The target was the acyl carrier protein of Pseudomonas viridiflava.

Target sequence: MDAEANREELTQEIIELFVSIIGFTPREAVSAQTNFIKDFDIIDDDLTCFMMQVKWRYKLNPDPGWQKIETIDEVVNLVMGKR

Starting minibinder sequence: SLEMAIFRGEKFAENVDEFIEQAKEEAEENGIDDEELEEKFEELEELLAEHKALVEELKETGDPETAKEIIELGREITEQMVEIMYLINALVSN

A model of the two together, with the target as the first chain:
């Protein structure tokens, strides 16, 4: 099994979820290195909504450390650590 | 801008509605029958109704103070969402 191919597929899924939840970010502007705070005018409340959808999509148990996550790649790491 | 504030308010409300549906479904799937959790859902639903009303008021008036109230209420809503999430997690673990 190719872990890089699996990671890339997951990254695209998470990016699509992010675009769907936030609603105003163009798909082309979002990448694994996208920083939620620095790259878009997104407030913490919107990010909370996004992270809760990540919880349900990937069956995670959230903890307070999730509030420190700032990039799509960090979300991918979180999901990969569960798998 | 006014248009962006309205868009964010409506999108946020949609996302909170989805959270409520999913959280209730998770509680139901796990057989949770808990009075504290029911009270928290009721409070969240009341906050969300107030938030939706403020977004409608913003559409009618364009008042930037209303936009500020929407953001402040949104913080209260997400705090309640987090509390619900942790309560469900605790109840599932027991």
């Amino acid at each position: 099994m190719d872990a890089e191919a699996n990671r890339e597929e997951l990254t695209q899924e998470i990016i699509e979820l992010f675009v769907s939840i936030i609603g105003f970010t163009p798909r082309e502007a979002v990448s694994a290195q996208t920083n939620f705070i620095k790259d878009f005018d997104i407030i913490d409340d919107d990010l909370t909504c996004f992270m809760m959808q990540v919880k349900w999509r990937y069956k995670l148990n959230p903890d307070p450390g999730w509030q420190k996550i700032e990039t799509i790649d960090e979300v991918v790491n979180l999901v990969m650590g569960k798998r | 801008s006014l248009e962006m504030a309205i868009f964010r308010g409506e999108k946020f409300a949609e996302n909170v509605d989805e959270f409520i549906e999913q959280a209730k479904e998770e509680a139901e799937e796990n057989g949770i029958d808990d009075e504290e959790l029911e009270e928290k859902f009721e409070e969240l639903e009341e906050l969300l109704a107030e938030h939706k009303a403020l977004v409608e008021e913003l559409k009618e008036t364009g008042d930037p103070e209303t936009a500020k109230e929407i953001i402040e209420l949104g913080r209260e809503i997400t705090e309640q969402m987090v509390e619900i999430m942790y309560l469900i997690n605790a109840l599932v673990s027991n």

All structures and shifts in binding described here were computed, not measured.

The first design changed binder glutamate 18 to asparagine. The glutamate, in helix 1, only grazed the target's Gln53. Once asparagine was in the sequence, predicted affinity was about the same, and the starting design remained the running best. Asn18 made no lasting contact with the target, which suggested that the position contributed little in this setting. Elsewhere, binder Asn89 met target Pro62, and binder Arg8 lost its salt bridge to target Asp41.

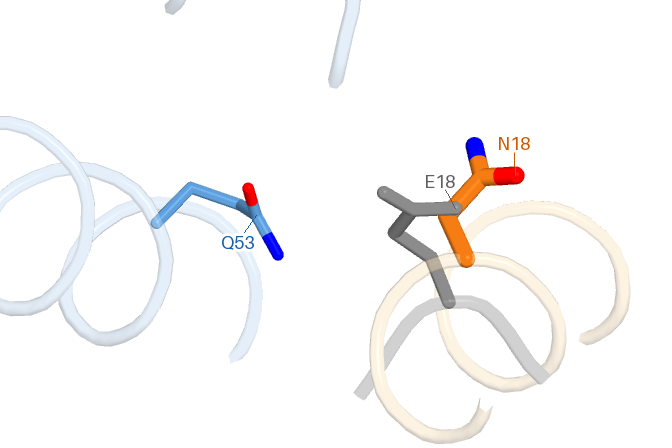
Glutamate 18 to asparagine, with the old side chain in gray, the new one in orange and target Gln53 in blue. These views use one predicted model apiece and draw its polar contacts as dashes; the description keeps to bonds found in a majority of the models.

The second design changed the same binder residue at the fringe of target Gln53, this time from glutamate 18 to glycine. With glycine introduced, the binder was modelled as neither tighter nor weaker, and the change was not kept. Gly18 had no stable partner, and the surrounding contacts shifted as they had with asparagine. Even removing this side chain apparently cost little.

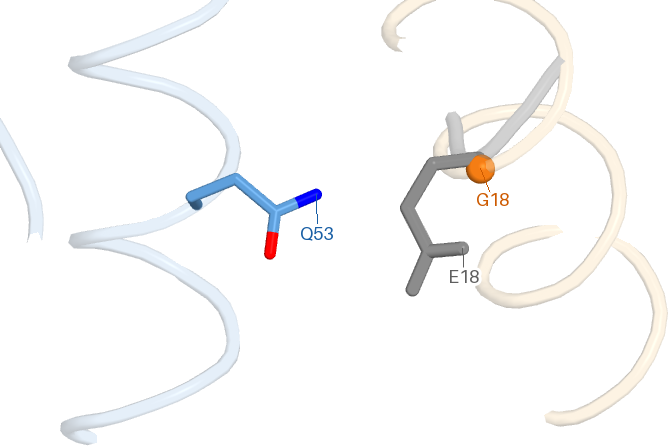
Glutamate 18 to glycine, beside target Gln53.

The next design changed binder arginine 8 to lysine and threonine 78 to serine. In helix 1, Arg8 lay against target Asp41, forming a salt bridge and a hydrogen bond to its backbone. In helix 3, Thr78 hydrogen-bonded to target Asp45 and touched Thr48. Introducing the pair left predicted affinity essentially unchanged, and neither was retained. Lys8 kept the salt bridge and reached target Phe24, while Ser78 kept the hydrogen bond but lost Thr48. Binder Arg75 also lost its salt bridge to target Asp45. Both replacements probably preserved enough of the original chemistry, a positive charge and a hydroxyl.

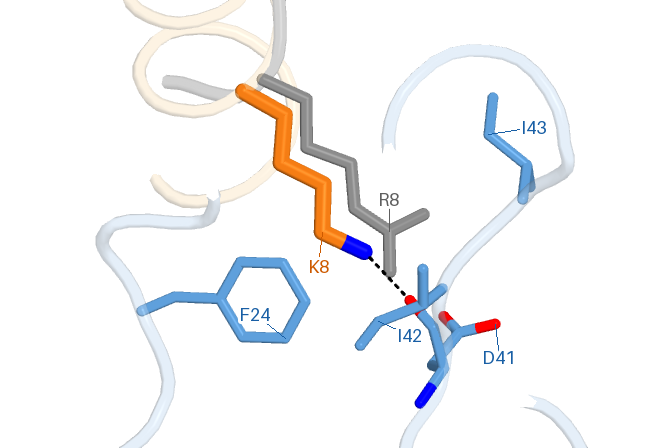
Arginine 8 to lysine, with target Phe24, Asp41, Ile42 and Ile43.

Binder glutamine 22 to isoleucine was then combined with methionine 85 to leucine. Gln22, in helix 1, hydrogen-bonded to target Gln53 and rested on Trp56; Met85, in helix 3, touched target Met52, Lys55 and Pro62. With both changes in the sequence, computed affinity stayed level, and the running best stood. Ile22 kept only the Trp56 contact, whereas Leu85 added Trp56 to the methionine's partners. Extra nonpolar contact may have offset the lost hydrogen bond.

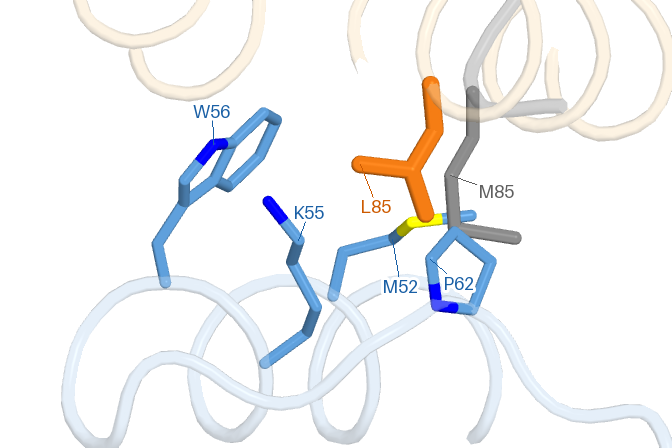
Methionine 85 to leucine, among target Met52, Lys55, Trp56 and Pro62.

In helix 3, the following design changed binder arginine 75 to histidine. The arginine held target Asp45 through a backbone hydrogen bond and a salt bridge. Once histidine was introduced, the design was predicted to bind more tightly and became the running best. His75 kept the backbone bond and replaced the salt bridge with a side-chain hydrogen bond. Binder Arg8 also exchanged its bonds to target Asp41 for contact with Ile43 and a salt bridge to Asp46. The compact ring may have suited Asp45 better, although the gain could also have come through the repositioned Arg8.

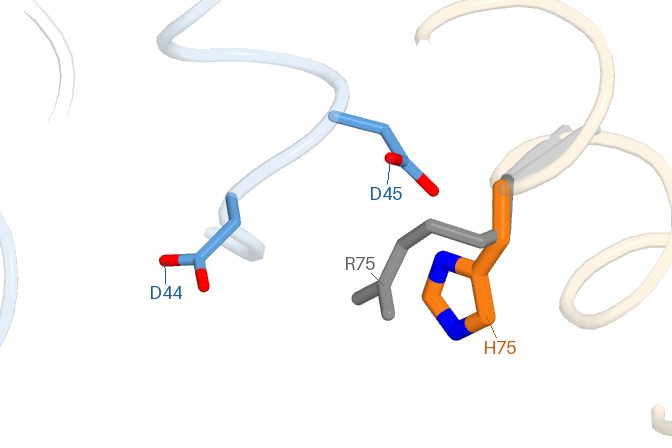
Arginine 75 to histidine, next to target Asp44 and Asp45.

On that background, binder arginine 8 was changed to asparagine. The arginine now lay along target Ile43 and paired with Asp46. Introducing asparagine decreased the predicted affinity, and the change was dropped. Asn8 merely brushed target Phe24. A short, neutral side chain presumably lacked both the reach and the charge to engage this acidic stretch.

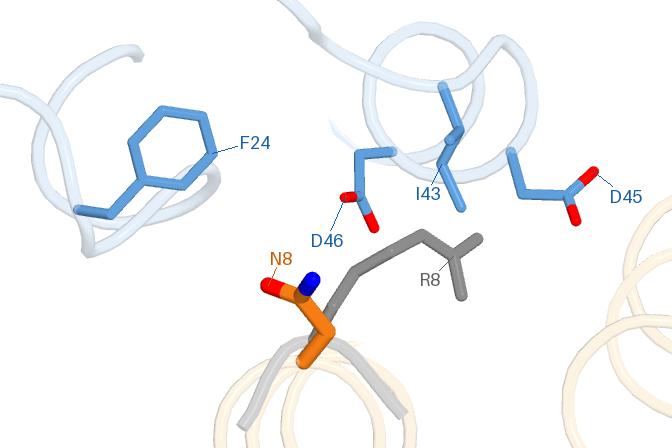
Arginine 8 to asparagine, with target Phe24, Ile43, Asp45 and Asp46.

Another design changed binder asparagine 15 to leucine. This helix 1 residue hydrogen-bonded to the backbone of target Ile21 and touched Cys49. Once leucine was in the sequence, predicted affinity was far lower, so Asn15 stayed. Leu15 sat against Ile21 and Cys49 without the hydrogen bond. Binder Arg8 also left target Ile43, while binder Tyr86 reached target Asp63. The likely cost lay in covering a polar backbone group with a side chain that could not bond to it.

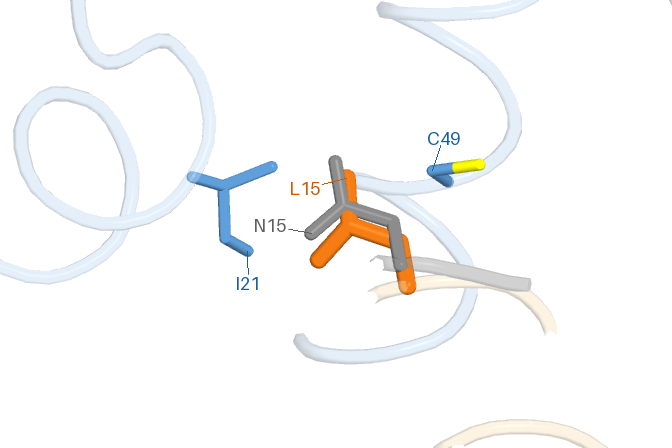
Asparagine 15 to leucine, beside target Ile21 and Cys49.

Binder methionine 85, which contacted target Met52, Lys55 and Pro62, was next changed to valine. With valine introduced, the modelled binding became neither tighter nor weaker, and methionine was retained. Val85 reached the same partners, suggesting that a smaller nonpolar residue sufficed. In addition, binder Arg8 bonded to the backbone of target Asp41, and binder Glu26 leaned on target Trp56.

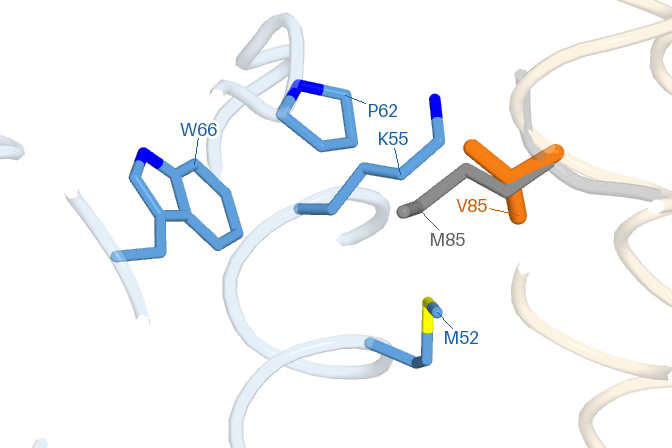
Methionine 85 to valine, with target Met52, Lys55, Pro62 and Trp66.

The next design changed binder phenylalanine 19 to leucine in helix 1, where the ring rested on target Met52 and Trp56. Introducing leucine increased the computed affinity, and the change joined His75 in the running best. Leu19 kept both partners and also reached target Cys49 and Gln53. Its branched side chain probably fitted this largely nonpolar helical surface more closely than the flat ring had.

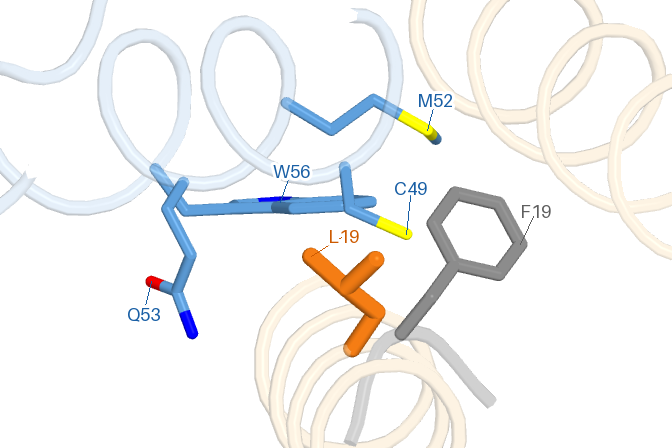
Phenylalanine 19 to leucine, among target Cys49, Met52, Gln53 and Trp56.

Binder lysine 11 was then changed to tyrosine. From helix 1, the lysine hydrogen-bonded to the backbone of target Ser20 and lay against Ile21. With tyrosine in the sequence, predicted affinity fell sharply, and the running best was unaltered. Tyr11 instead contacted target Gly23 and Phe24 and hydrogen-bonded to Asp46. These new interactions apparently could not make up for losing the hold on Ser20 and Ile21.

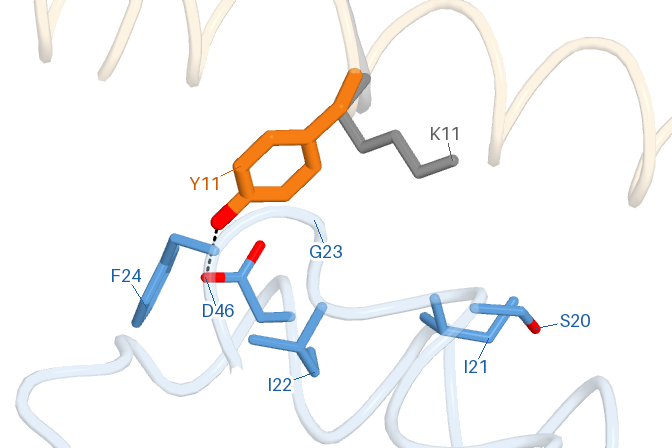
Lysine 11 to tyrosine, with target Ser20 through Phe24 and Asp46.

A further design paired binder phenylalanine 7 to histidine with asparagine 89 to aspartate. Phe7, in helix 1, covered target Gly23, and Asn89, in helix 3, touched target Pro62. Once both were introduced, the binder was expected to hold about as tightly as before, and neither was carried forward. His7 hydrogen-bonded to the Gly23 backbone, and binder Lys11 also reached that glycine. Asp89 kept Pro62 and added a salt bridge to target Lys55. The new polar bonds may have done little more than replace interactions with water.

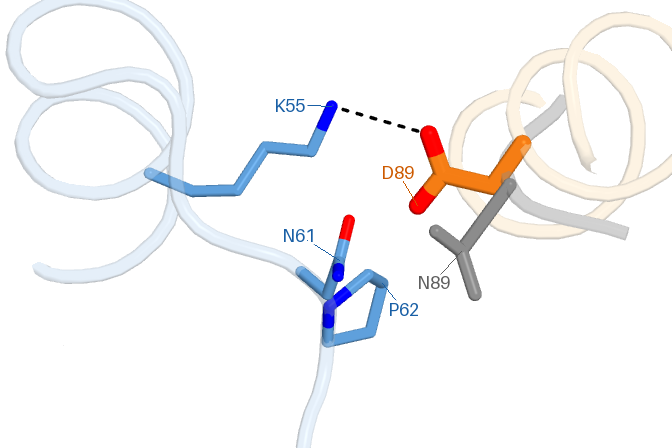
Asparagine 89 to aspartate, near target Lys55, Asn61 and Pro62.

Binder glutamine 22 to asparagine was tested together with threonine 78 to lysine. Gln22 bonded to target Gln53 and touched Trp56, while Thr78 bonded to target Asp45 and touched Thr48. Introducing the two changes raised the predicted affinity, and both entered the running best. Asn22 preserved the glutamine's contacts with a shorter side chain. Lys78 stayed against Asp45 and Thr48 and formed salt bridges to target Asp44 and Asp45. A positive charge plausibly suited that acidic pair, but neither change was made alone, so the gain could not be assigned.

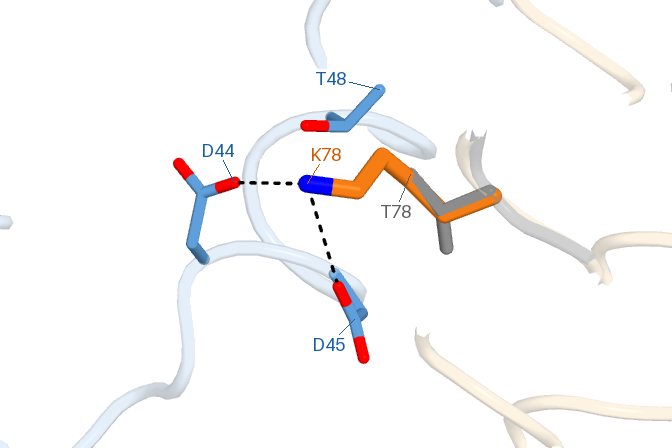
Threonine 78 to lysine, with target Asp44, Asp45 and Thr48.

The following design changed binder valine 82 to tryptophan. This helix 3 valine made only glancing contact with target Thr48 and Met52. Once tryptophan was in the sequence, computed affinity was lower, and valine was kept. Trp82 pressed against both residues and target Pro62, but binder Asn89 lost Pro62, and binder Glu18 lost a hydrogen bond it had by then formed with target Gln53. The bulky ring may have disturbed the fit of the wider interface.

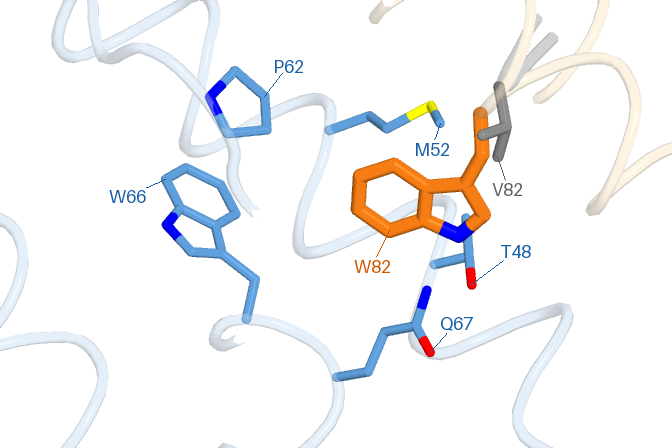
Valine 82 to tryptophan, among target Thr48, Met52, Pro62, Trp66 and Gln67.

Binder lysine 11, still bonded to the backbone of target Ser20 and touching Ile21, was next changed to arginine. With arginine introduced, the design became neither a tighter nor a weaker binder in the prediction, and lysine remained. Arg11 lost the Ile21 contact but kept the bond to Ser20. A long, positively charged hydrogen-bond donor thus seemed an adequate substitute.

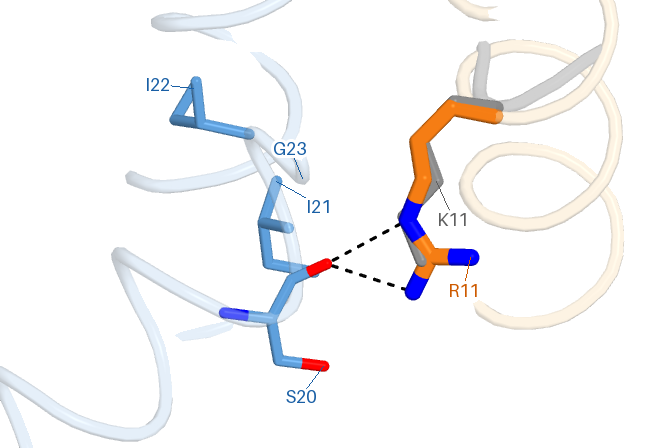
Lysine 11 to arginine, beside target Ser20, Ile21, Ile22 and Gly23.

Binder phenylalanine 7 to histidine was then tested alone, with the phenyl ring now lying over target Gly23 and Phe24. Introducing histidine left the modelled affinity about where it had been, and the change was not adopted. His7 again bonded to the Gly23 backbone, and binder Lys11 again reached that residue. The hydrogen bond probably compensated for the lost aromatic contact without improving on it.

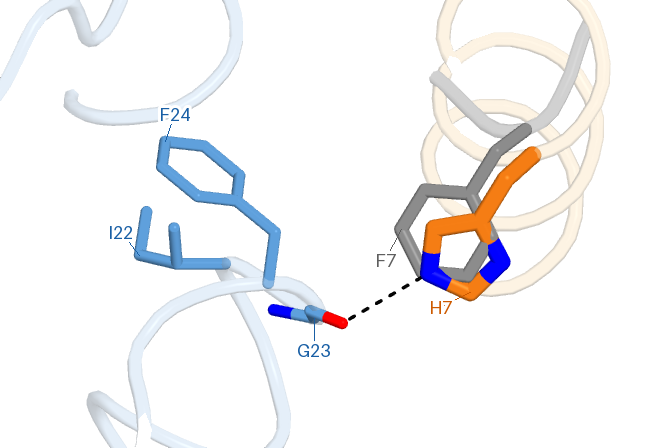
Phenylalanine 7 to histidine, with target Ile22, Gly23 and Phe24.

Another design changed binder lysine 11 to valine, at the position that engaged the target's Ser20 backbone and Ile21. With valine in the sequence, predicted affinity was lower, and the running best stood. Val11 only skimmed target Ser20, Ile21 and Gly23, although binder Glu26 and Met85 settled against target Trp56. The Ser20 hydrogen bond offered the simplest explanation, since lysine and arginine made it whereas tyrosine and valine did not.

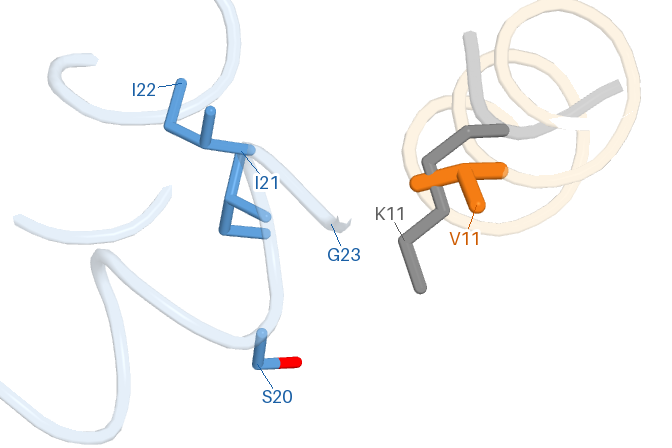
Lysine 11 to valine, near target Ser20, Ile21, Ile22 and Gly23.

Binder lysine 78 was next changed to isoleucine. The lysine formed salt bridges with target Asp44 and Asp45 and touched Thr48. Once isoleucine was introduced, the binder was computed to be about equally tight, and Lys78 was retained. Ile78 lay against Asp45 and Thr48 with no salt bridges. Binder Met85 gained target Trp56, while binder Phe7 and Phe12 lost target Phe24 and Asp45, respectively. The contacts did not readily explain the even result, which suggested that charge at position 78 was dispensable.

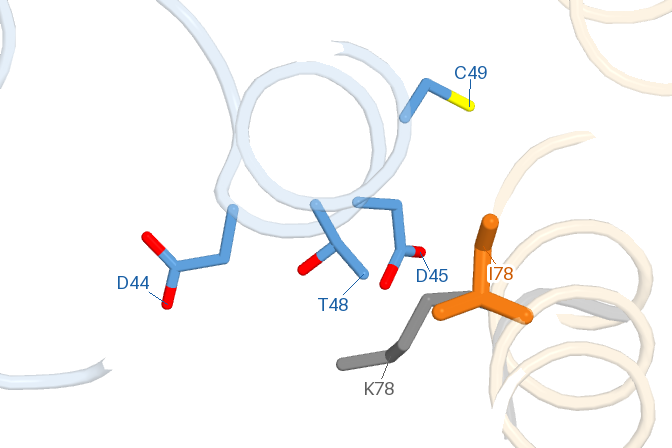
Lysine 78 to isoleucine, with target Asp44, Asp45, Thr48 and Cys49.

Binder glutamate 26 to glycine was combined with lysine 78 to leucine. Glu26, in helix 1, formed a salt bridge with target Lys55 and a hydrogen bond with Trp56, while Lys78 paired with target Asp44 and Asp45. Introducing both greatly decreased the predicted affinity, and both were discarded. Gly26 scarcely reached Trp56, and Leu78 touched Asp45 and Thr48 without salt bridges. Binder Arg8 lost its bridge to target Asp46, and binder Leu19 lost target Cys49 and Trp56. The tolerance of isoleucine at position 78 cast suspicion on the glycine, which removed polar bonds and may have loosened the helix, but the two effects were not separated.

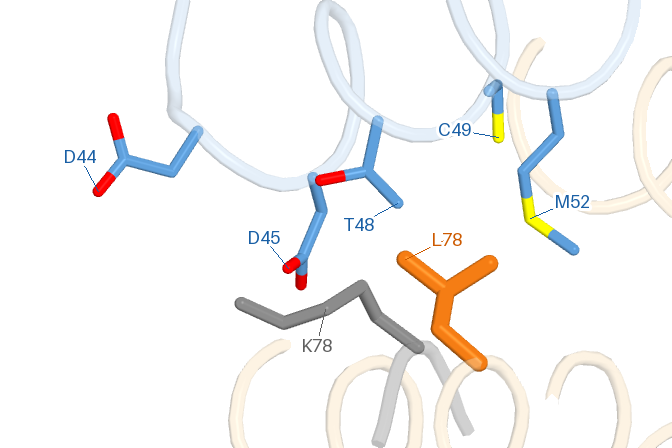
Lysine 78 to leucine, with target Asp44, Asp45, Thr48, Cys49 and Met52.

A further design changed binder glutamate 18 to threonine and leucine 19 to phenylalanine. Glu18 hydrogen-bonded to target Gln53, and Leu19 contacted target Cys49, Met52, Gln53 and Trp56. Once both were in the sequence, predicted affinity was lower, and neither was kept. Thr18 only grazed Gln53, Phe19 reached just Met52 and Trp56, and binder Met81 lost target Met52. The result agreed with the earlier preference for leucine at position 19, though losing the Glu18 bond may have contributed.

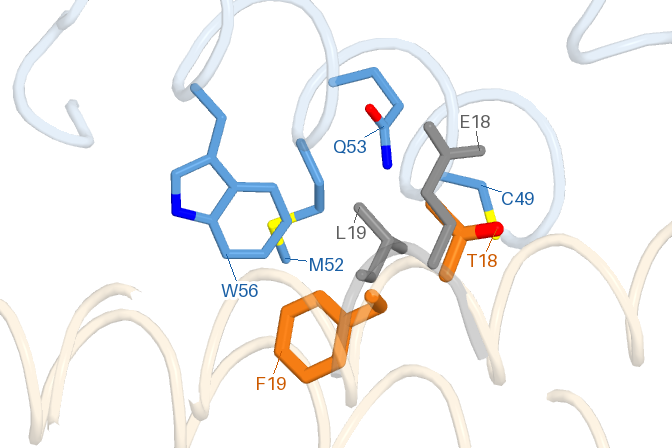
Leucine 19 to phenylalanine and glutamate 18 to threonine, with target Cys49, Met52, Gln53 and Trp56.

The best design overall carried phenylalanine 19 to leucine, glutamine 22 to asparagine, arginine 75 to histidine and threonine 78 to lysine. It was predicted to bind far better than the starting design, and its interface was modelled with confidence.

Final sequence: SLEMAIFRGEKFAENVDELIENAKEEAEENGIDDEELEEKFEELEELLAEHKALVEELKETGDPETAKEIIELGHEIKEQMVEIMYLINALVSN

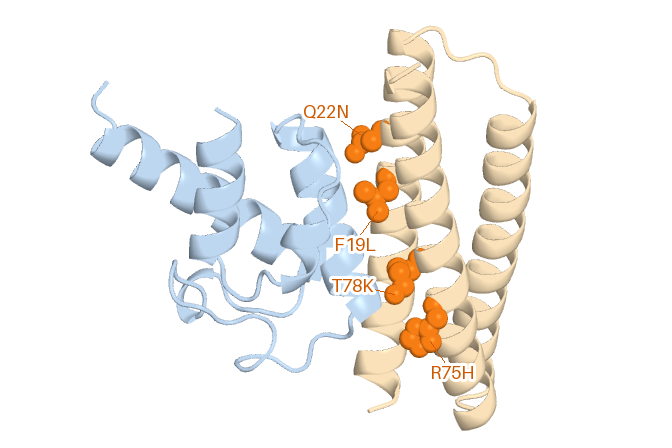
The final complex, with the target in pale blue, the binder in pale orange and the side chains that differ from the start as orange spheres.

Taken together, the predictions favored a binder whose helix 1 combined specific polar bonds with a close nonpolar fit. They favored a long, positive side chain at position 8 near target Asp41 and Asp46, lysine or arginine at 11 for the target's Ser20 backbone, and asparagine at 15 for its Ile21 backbone. Leucine was preferred to phenylalanine at 19, against target Cys49, Met52, Gln53 and Trp56. Binder Asn22 and Glu26 bonded to target Gln53 and Lys55, respectively, although both positions were changed only in pairs.

On binder helix 3, the predictions favored histidine at 75 beside target Asp45. They accepted lysine or isoleucine at 78, and methionine, leucine or valine at 85, against target Met52 and Pro62. They disfavored giving up the backbone hydrogen bonds at 11 and 15, a short neutral residue at 8, tryptophan at 82, and glycine at 26 together with leucine at 78. Added contacts did not raise predicted affinity when they came at the expense of the bonds to the target's Ser20 and Ile21.